Designing an antibody Fv against hydroxymyristoyl-ACP dehydratase

A target lysine, held between an aspartate and a glutamate of the starting antibody, marks this site on hydroxymyristoyl-ACP dehydratase from Erwiniaceae. Around it lie strands rich in histidine and other polar residues. All structures and outcomes here are computed predictions, untested by experiment.

Target sequence: MKPINPLVVATTSEKVVLILEVDGQLPWFDGHFPIQPILPAVAQIDWVMHYAMHYLTVGYQFSSLVQVKFQKPLLPDTRVQLSLHWHVDSHLLTFHFEHYRQQDEAERQSISQGKIRLCPIG

Starting Fv: VH: EVQLQQSGAELVRPGASVKLSCTGSGFTFKRYDMHWVKQRPEQGLEWIGRIFPDIGDTKYDPKFQGKATMTADTSSNTAYLQLSSLTSEDTAVYYCAREGYTDPFYWGQGTTLTVSS VL: DIVMTQSQKFMSTSVGDRVSVTCKASQNVRTNVAWYQQKPGQSPKALIYSATTRQSGVPDRFTGSGSGTDFTLTISNVQSEDLAEYFCQQYYSSPLTFGAGTKLELK

Modelled complex:
Amino acid sequence: MKPINPLVVATTSEKVVLILEVDGQLPWFDGHFPIQPILPAVAQIDWVMHYAMHYLTVGYQFSSLVQVKFQKPLLPDTRVQLSLHWHVDSHLLTFHFEHYRQQDEAERQSISQGKIRLCPIG
Amino acid sequence: EVQLQQSGAELVRPGASVKLSCTGSGFTFKRYDMHWVKQRPEQGLEWIGRIFPDIGDTKYDPKFQGKATMTADTSSNTAYLQLSSLTSEDTAVYYCAREGYTDPFYWGQGTTLTVSS
Amino acid sequence: DIVMTQSQKFMSTSVGDRVSVTCKASQNVRTNVAWYQQKPGQSPKALIYSATTRQSGVPDRFTGSGSGTDFTLTISNVQSEDLAEYFCQQYYSSPLTFGAGTKLELK
Repeated sequence: MKPINPLVVATTSEKVVLILEVDGQLPWFDGHFPIQPILPAVAQIDWVMHYAMHYLTVGYQFSSLVQVKFQKPLLPDTRVQLSLHWHVDSHLLTFHFEHYRQQDEAERQSISQGKIRLCPIG
Repeated sequence: EVQLQQSGAELVRPGASVKLSCTGSGFTFKRYDMHWVKQRPEQGLEWIGRIFPDIGDTKYDPKFQGKATMTADTSSNTAYLQLSSLTSEDTAVYYCAREGYTDPFYWGQGTTLTVSS
Repeated sequence: DIVMTQSQKFMSTSVGDRVSVTCKASQNVRTNVAWYQQKPGQSPKALIYSATTRQSGVPDRFTGSGSGTDFTLTISNVQSEDLAEYFCQQYYSSPLTFGAGTKLELK
């Protein structure tokens, strides 16, 4: 199942910043949960790896979760920012999901963040 | 308000080592890359390297490998630059700078290092 | 290493003029270019990042343009406080590199 097409805000050899328009009709919300739909934790990690492998970590794959924090649920019909930082010498990918606010005028609210260890493919 | 406060001017002898500091406030220190830049009038701005404090991950310009060692302490929100085996070529202003994901460098005020007998 | 070349070391101008400072990268850096202003005795101050995005608090007379290898900082309606040295910087890949600077002077 393919994550949504992002708006790419910034890319360098080590970092990428994406804006995601999270449509409530996405299948990841089906049955999770009827009272309050939220993006599953495993889907958030899957999205991170999908974007990282496309923009930053070509030739690397998921090995393990080093640290993950989920401060708030990722809700449908929201705009979120995803920041990725590839630490190639440590084989660590750091990520941060935040509620998107234009111009950074207001307090950014963290949704989830973490560190993922990667290993070379093959 | 974002602030980077660097340690005071240093006068040191050739062959010694020095450790410069840069303390950040007004932002989540461990989430930003901290860079060090050397400036001499005739050589302009030279990037030394950067450290990501949350992990301690570093990257150096090859010209500074063996000369410079960067560290960071997230409990005190302080980045450090240690310079070893000092020579007159190390006389310069040293800046720390914060870099975010969508932010350019925010520079500290600079530390003047003079290496003299 | 990506070399950032500012071919003009000095530029003479008058208050009210329009001036353009150029910067060429030795390879494609996409839009990962920043422009800094530095006055004597001061640290550099960010003006533009992502090639075209003005930093908060920077007057709109400063505009950045370009992508790939060719970048320009344009100052319209030059003011006396704009007399400074201007540096371009690529931050696409390590080592990060700066142009040699362009000093803006009054005629």

HC and LC mark the antibody's heavy and light chain residues, numbered sequentially along each chain. Unprefixed residues belong to the target. Each mutant is made from, and compared with, the incumbent, the best design so far.

1. What does HC D54Y do to a CDR-H2 aspartate that forms a salt bridge with target K115? Prediction: The modelled interaction gets weaker. The antibody adopts a different pose, with the tyrosine against L75 and T78 and hydrogen-bonded to the P76 backbone. The salt bridge probably helps set the original orientation.

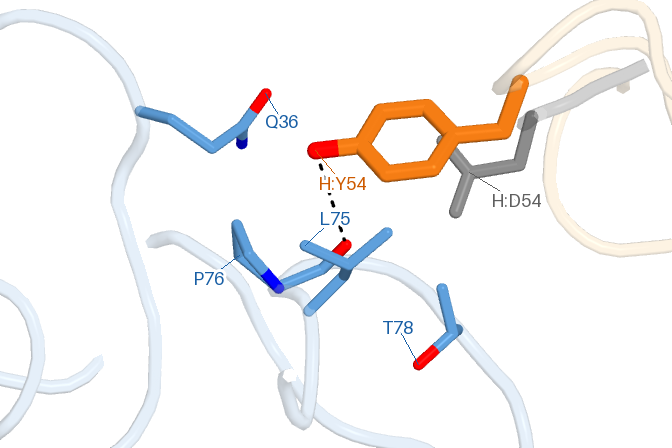
HC D54Y (old side chain gray, new orange) near target Q36, L75, P76 and T78 (blue), with the old binder laid onto the new pose. Each close-up shows one of several predicted models, with close polar atoms joined by dashes; the description keeps to bonds found in a majority of the models.

2. HC K59, in CDR-H2, only grazes target E14, V88 and D89. How does HC K59L fare? Prediction: It is a far poorer predicted binder, with no reliable placement. The lysine's charge may complement these acidic surroundings even without close contact.

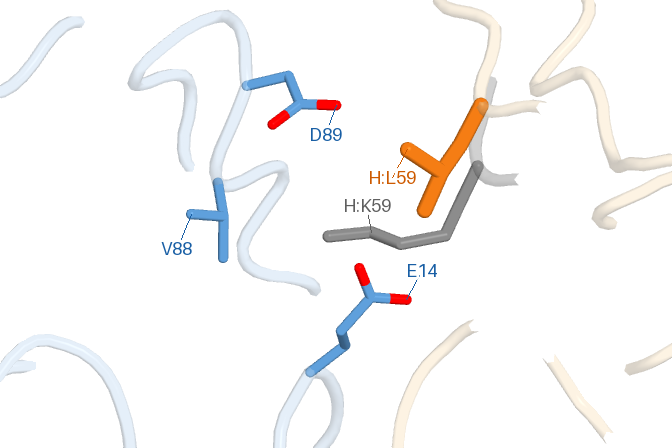
HC K59L with target E14, V88 and D89.

3. In CDR-L3, LC Y92 rests on target T12 and makes backbone hydrogen bonds with S13, while LC L96 has no lasting contact. What follows from LC Y92H with LC L96F? Prediction: Predicted binding is improved, and this mutant becomes the incumbent. The histidine keeps the backbone bonds but loses the T12 packing, and the phenylalanine finds no steady partner. These contacts do not explain the gain, and neither swap can be credited alone.

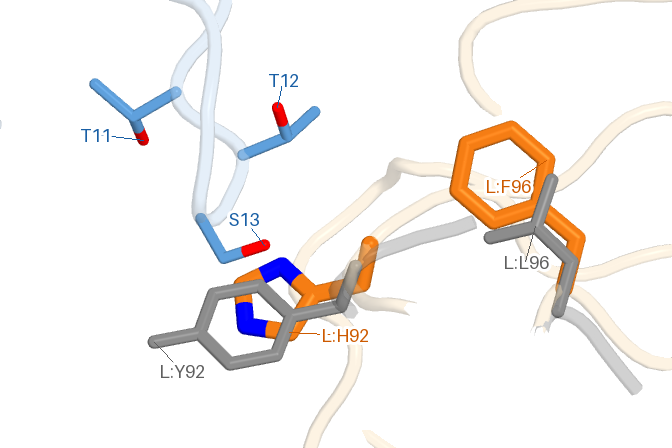
LC Y92H and LC L96F with target T11, T12 and S13.

4. HC D33, in CDR-H1, pairs with the charge of target K15. What happens with HC D33S? Prediction: Predicted affinity is much lower, and no dependable pose emerges. A short, neutral serine cannot form the salt bridge, which appears to be an anchor.

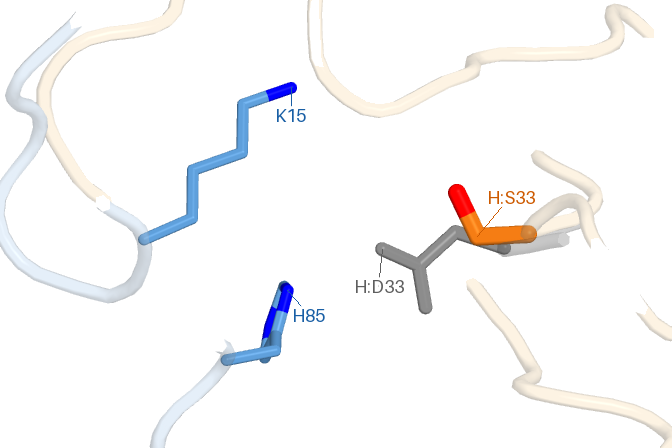
HC D33S with target K15 and H85.

5. What if HC R31D and HC D54V replace a CDR-H1 arginine lying against target H96 and the aspartate paired with K115? Prediction: Predicted binding is greatly reduced, and the pose becomes uncertain. Valine cannot pair with K115, and the new aspartate might repel nearby E98, but their effects cannot be separated.

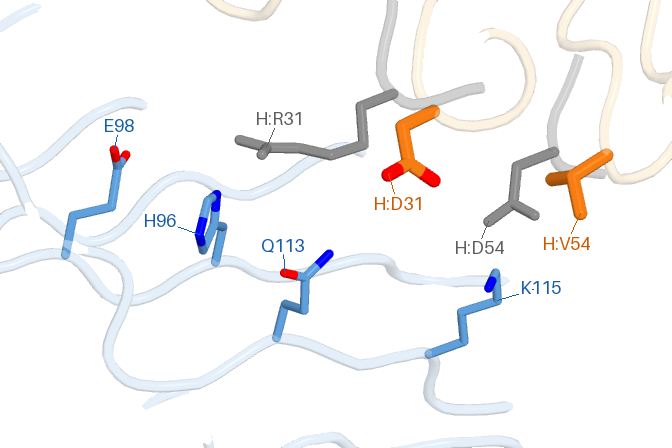
HC R31D and HC D54V with target H96, E98, Q113 and K115.

6. LC N32, in CDR-L1, hydrogen-bonds to the backbone of target T11. How does LC N32V compare? Prediction: It is a poorer predicted binder. Valine merely brushes T11 and T12, and LC R30 also loses its bond to T11, suggesting that the asparagine positions this loop.

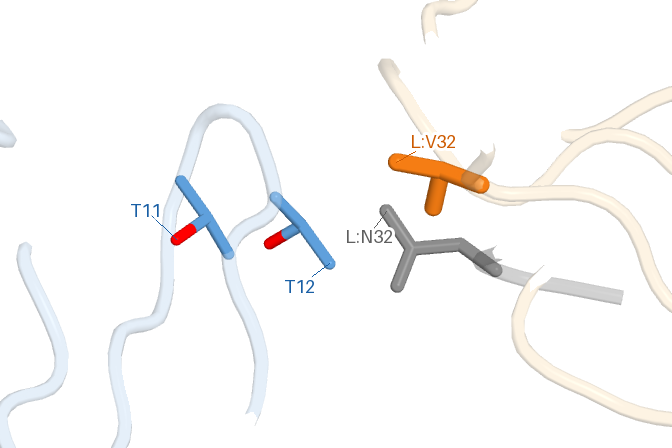
LC N32V with target T11 and T12.

7. And LC N32D, which puts an acid in place of the same T11-bonded amide? Prediction: Predicted affinity is again lower. Aspartate hardly meets T11 and T12, and the bonds from LC R30 to T11 and LC H92 to S13 disappear. Like valine, it lacks a side-chain hydrogen-bond donor, which may account for both results.

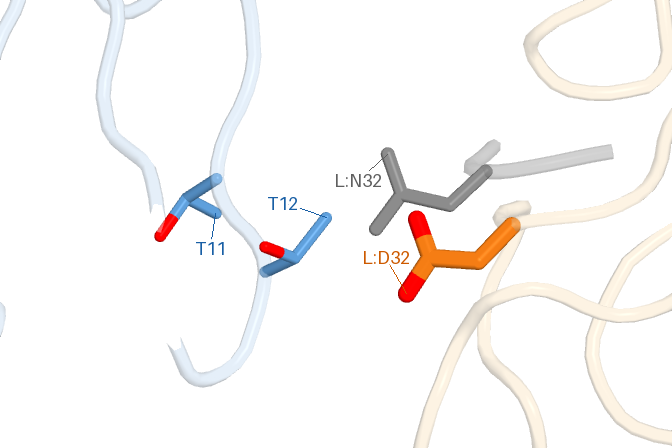
LC N32D with target T11 and T12.

8. What comes of LC R30K, where the CDR-L1 arginine hydrogen-bonds to target T11? Prediction: Predicted binding is essentially unchanged, so the incumbent stays. Lysine also bonds to T11, and either long, basic donor seems to serve.

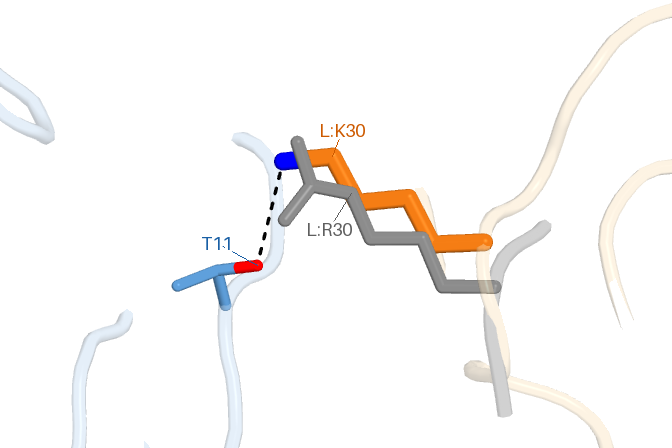
LC R30K with target T11.

9. HC F52 in CDR-H2 lies against target H85 and H87, and HC E99 in CDR-H3 forms a salt bridge with K15. What do HC F52Y and HC E99R do together? Prediction: The modelled interaction gets far weaker, with no trustworthy pose. A positive charge facing K15 is the likelier cause, though the tyrosine's added hydroxyl could contribute.

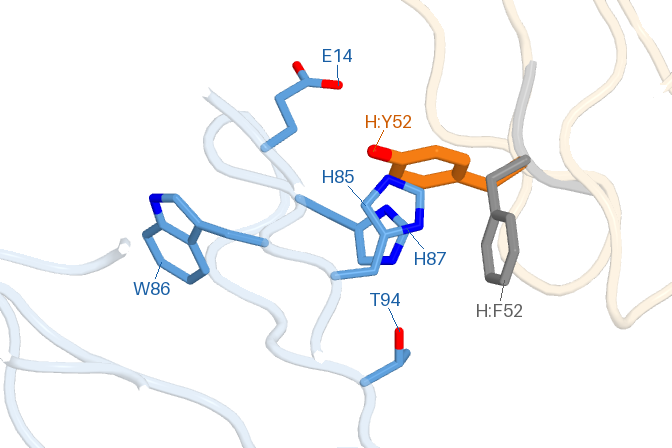
HC F52Y, laid onto the earlier design's pose, with target E14, H85, W86, H87 and T94.

10. How do HC D54S and LC N32G play out, replacing the partners of target K115 and the T11 backbone? Prediction: Predicted affinity falls sharply, and the antibody cannot be placed with confidence. Removing polar anchors from both chains at once is a plausible reason, although each swap's share is unknown.

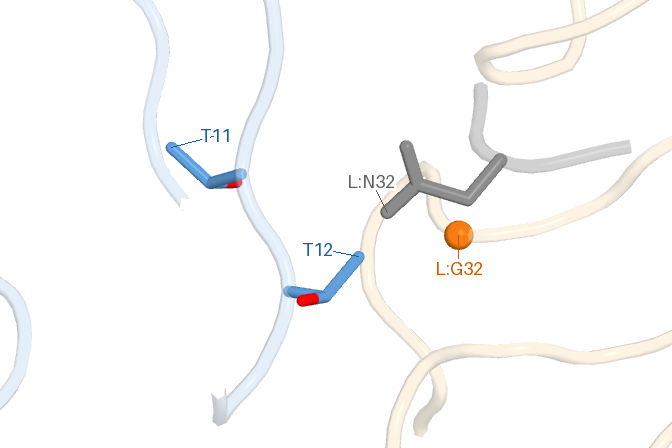
LC N32G with target T11 and T12.

11. HC G100, in CDR-H3, hydrogen-bonds through its backbone to target K15. What is the effect of HC G100W? Prediction: This is a far better predicted binder and the new incumbent. Tryptophan lies against H96 and R108 and hydrogen-bonds to E98. Its broad ring and NH donor probably suit this patch of flat side chains beside an acid. The neighbours adjust too: HC R31 gains packing with Q113, HC T102 with A10, and HC Y32 bonds to R108, while HC F52 loses its packing with H85, and HC Y101 with K15 and V17.

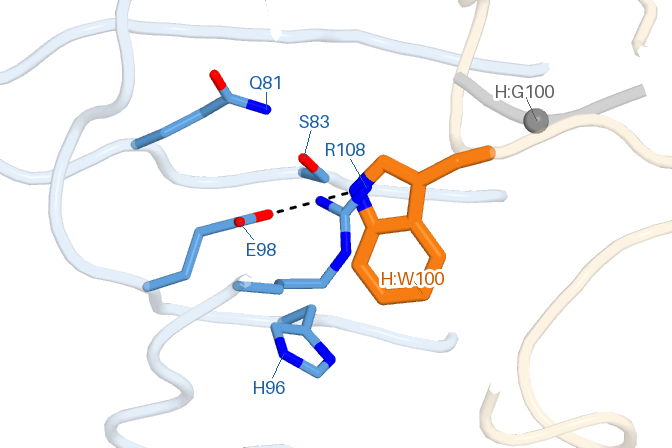
HC G100W with target Q81, S83, H96, E98 and R108.

12. HC D57 in CDR-H2 touches and hydrogen-bonds to target H87, while LC S94 in CDR-L3 skims S13. What about HC D57Y with LC S94I? Prediction: Predicted binding is reduced. Tyrosine contacts H87 and D89 but now bonds to D89, and isoleucine just reaches E14. HC K59 switches its salt bridge from E14 to D89, and HC R50 nears the like charge of K15. That rearrangement may outweigh the new contacts, including LC H92 against T12.

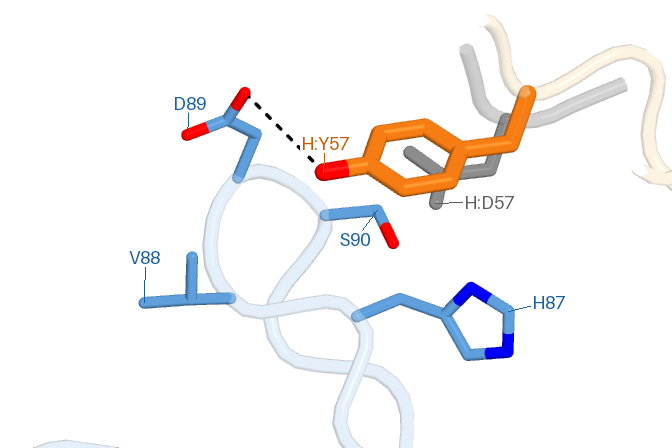
HC D57Y with target H87, V88, D89 and S90.

13. HC D103 in CDR-H3 and LC S56 in CDR-L2 lightly touch target R108 and Q103, respectively. Where do HC D103Y and LC S56R lead? Prediction: Predicted affinity is about the same, and neither swap is kept. Tyrosine bonds to Q81 and rests on D104, while arginine meets Q103 and forms a salt bridge with E105. Such peripheral contacts may only repay the cost of displacing water.

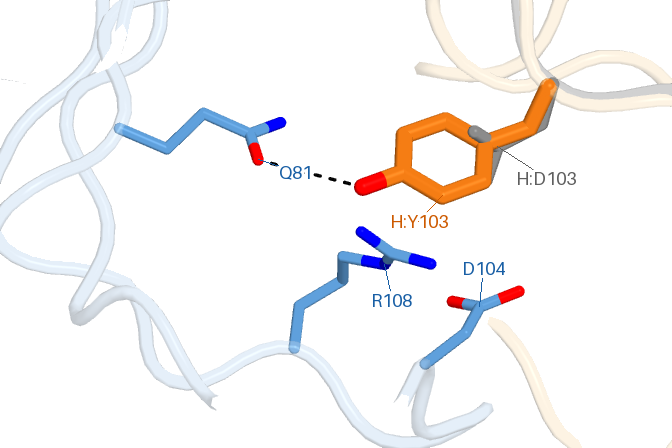
HC D103Y with target Q81, D104 and R108.

14. What if HC D103R, at that same spot beside target R108, accompanies LC S50L, where a CDR-L2 serine grazes V9? Prediction: The modelled interaction hardly changes, and the incumbent stands. Arginine pairs with D104 but sits near positive R108, and leucine settles against V9 and A10. Gains and repulsion may cancel.

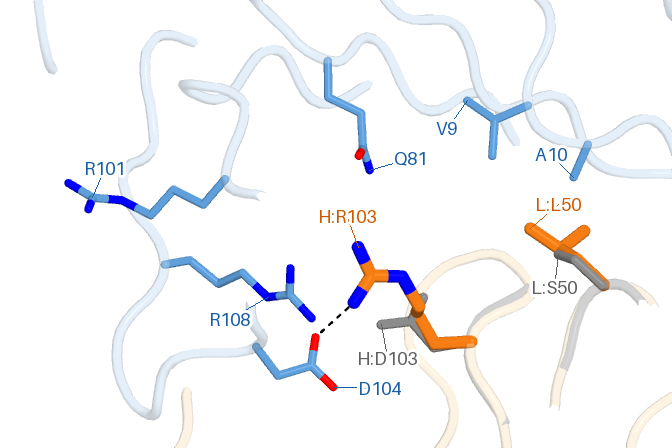
HC D103R and LC S50L with target V9, A10, Q81, R101, D104 and R108.

15. HC I55 in CDR-H2 nestles against target H87, L92 and K115, and HC Y101 in CDR-H3 covers S83, L84, H85 and H96. How does HC I55F with HC Y101D fare? Prediction: It is a much poorer predicted binder. Phenylalanine contacts Q67, T94, G114 and K115. Aspartate touches V17, bonds to Q81 and S83 and pairs with R108, but lies near acidic E98. Meanwhile HC W100 loses its bond to E98, HC K59 its bridge to E14, and HC R31 its packing with Q113. Lost aromatic cover and charge repulsion may be responsible, as may the bulkier phenylalanine.

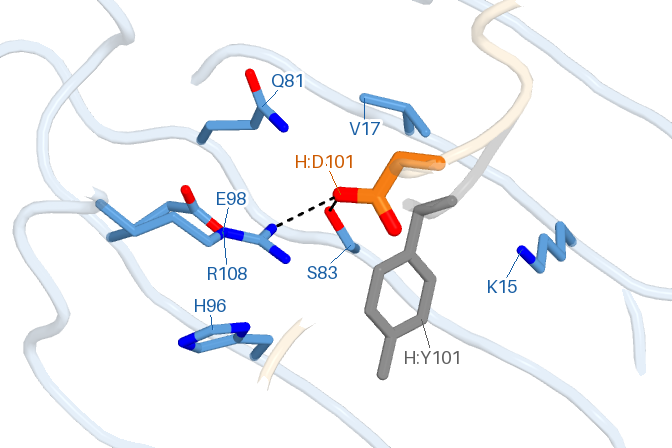
HC Y101D with target K15, V17, Q81, S83, H96, E98 and R108.

16. What does LC S94Y make of the serine that skims target S13? Prediction: Predicted binding is about unchanged, so the swap is not carried forward. Tyrosine leans on E14 and hydrogen-bonds to it, and HC K59 gains a salt bridge with D89. The contacts do not explain why no benefit follows.

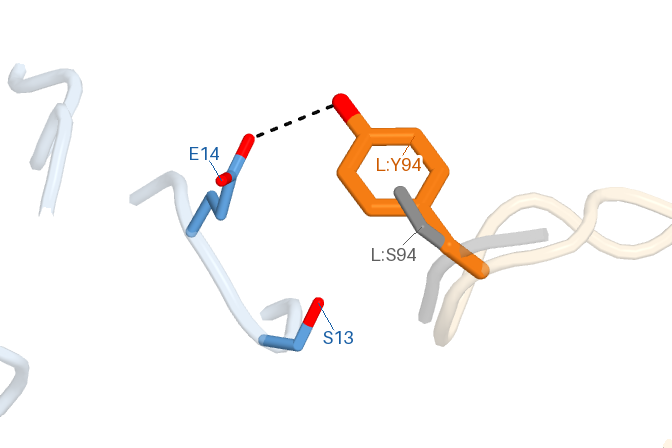
LC S94Y with target S13 and E14.

The best design overall is mutant 11, carrying LC Y92H, LC L96F and HC G100W. It is a far better predicted binder than the start, with a confidently modelled interface.

Final Fv: VH: EVQLQQSGAELVRPGASVKLSCTGSGFTFKRYDMHWVKQRPEQGLEWIGRIFPDIGDTKYDPKFQGKATMTADTSSNTAYLQLSSLTSEDTAVYYCAREWYTDPFYWGQGTTLTVSS VL: DIVMTQSQKFMSTSVGDRVSVTCKASQNVRTNVAWYQQKPGQSPKALIYSATTRQSGVPDRFTGSGSGTDFTLTISNVQSEDLAEYFCQQYHSSPFTFGAGTKLELK

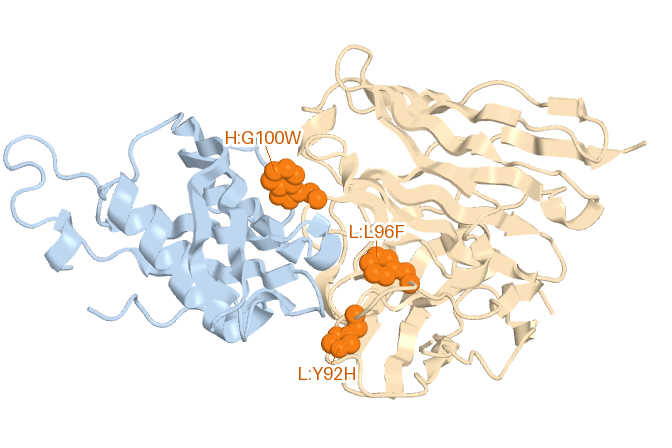
The whole final complex, target pale blue and binder pale orange, with side chains that differ from the start as orange spheres.

What does this target want from a binder? The predictions favor matched charges: acids at HC 33 and HC 99 for target K15, an acid at HC 54 for K115, and bases at HC 50 and HC 59 for E14. Across the strands they favor tryptophan at HC 100, the one swap shown to help by itself, alongside aromatic HC Y101 and HC F52, aliphatic HC I55, and HC D57 bonded to H87. Along target T11 to S13, they favor asparagine at LC 32, arginine or lysine at LC 30, and backbone bonds from LC 92, where histidine is preferred in combination with LC F96. They argue against removing or reversing the paired charges or replacing the LC 32 amide, and they show little return from extra contacts at the rim.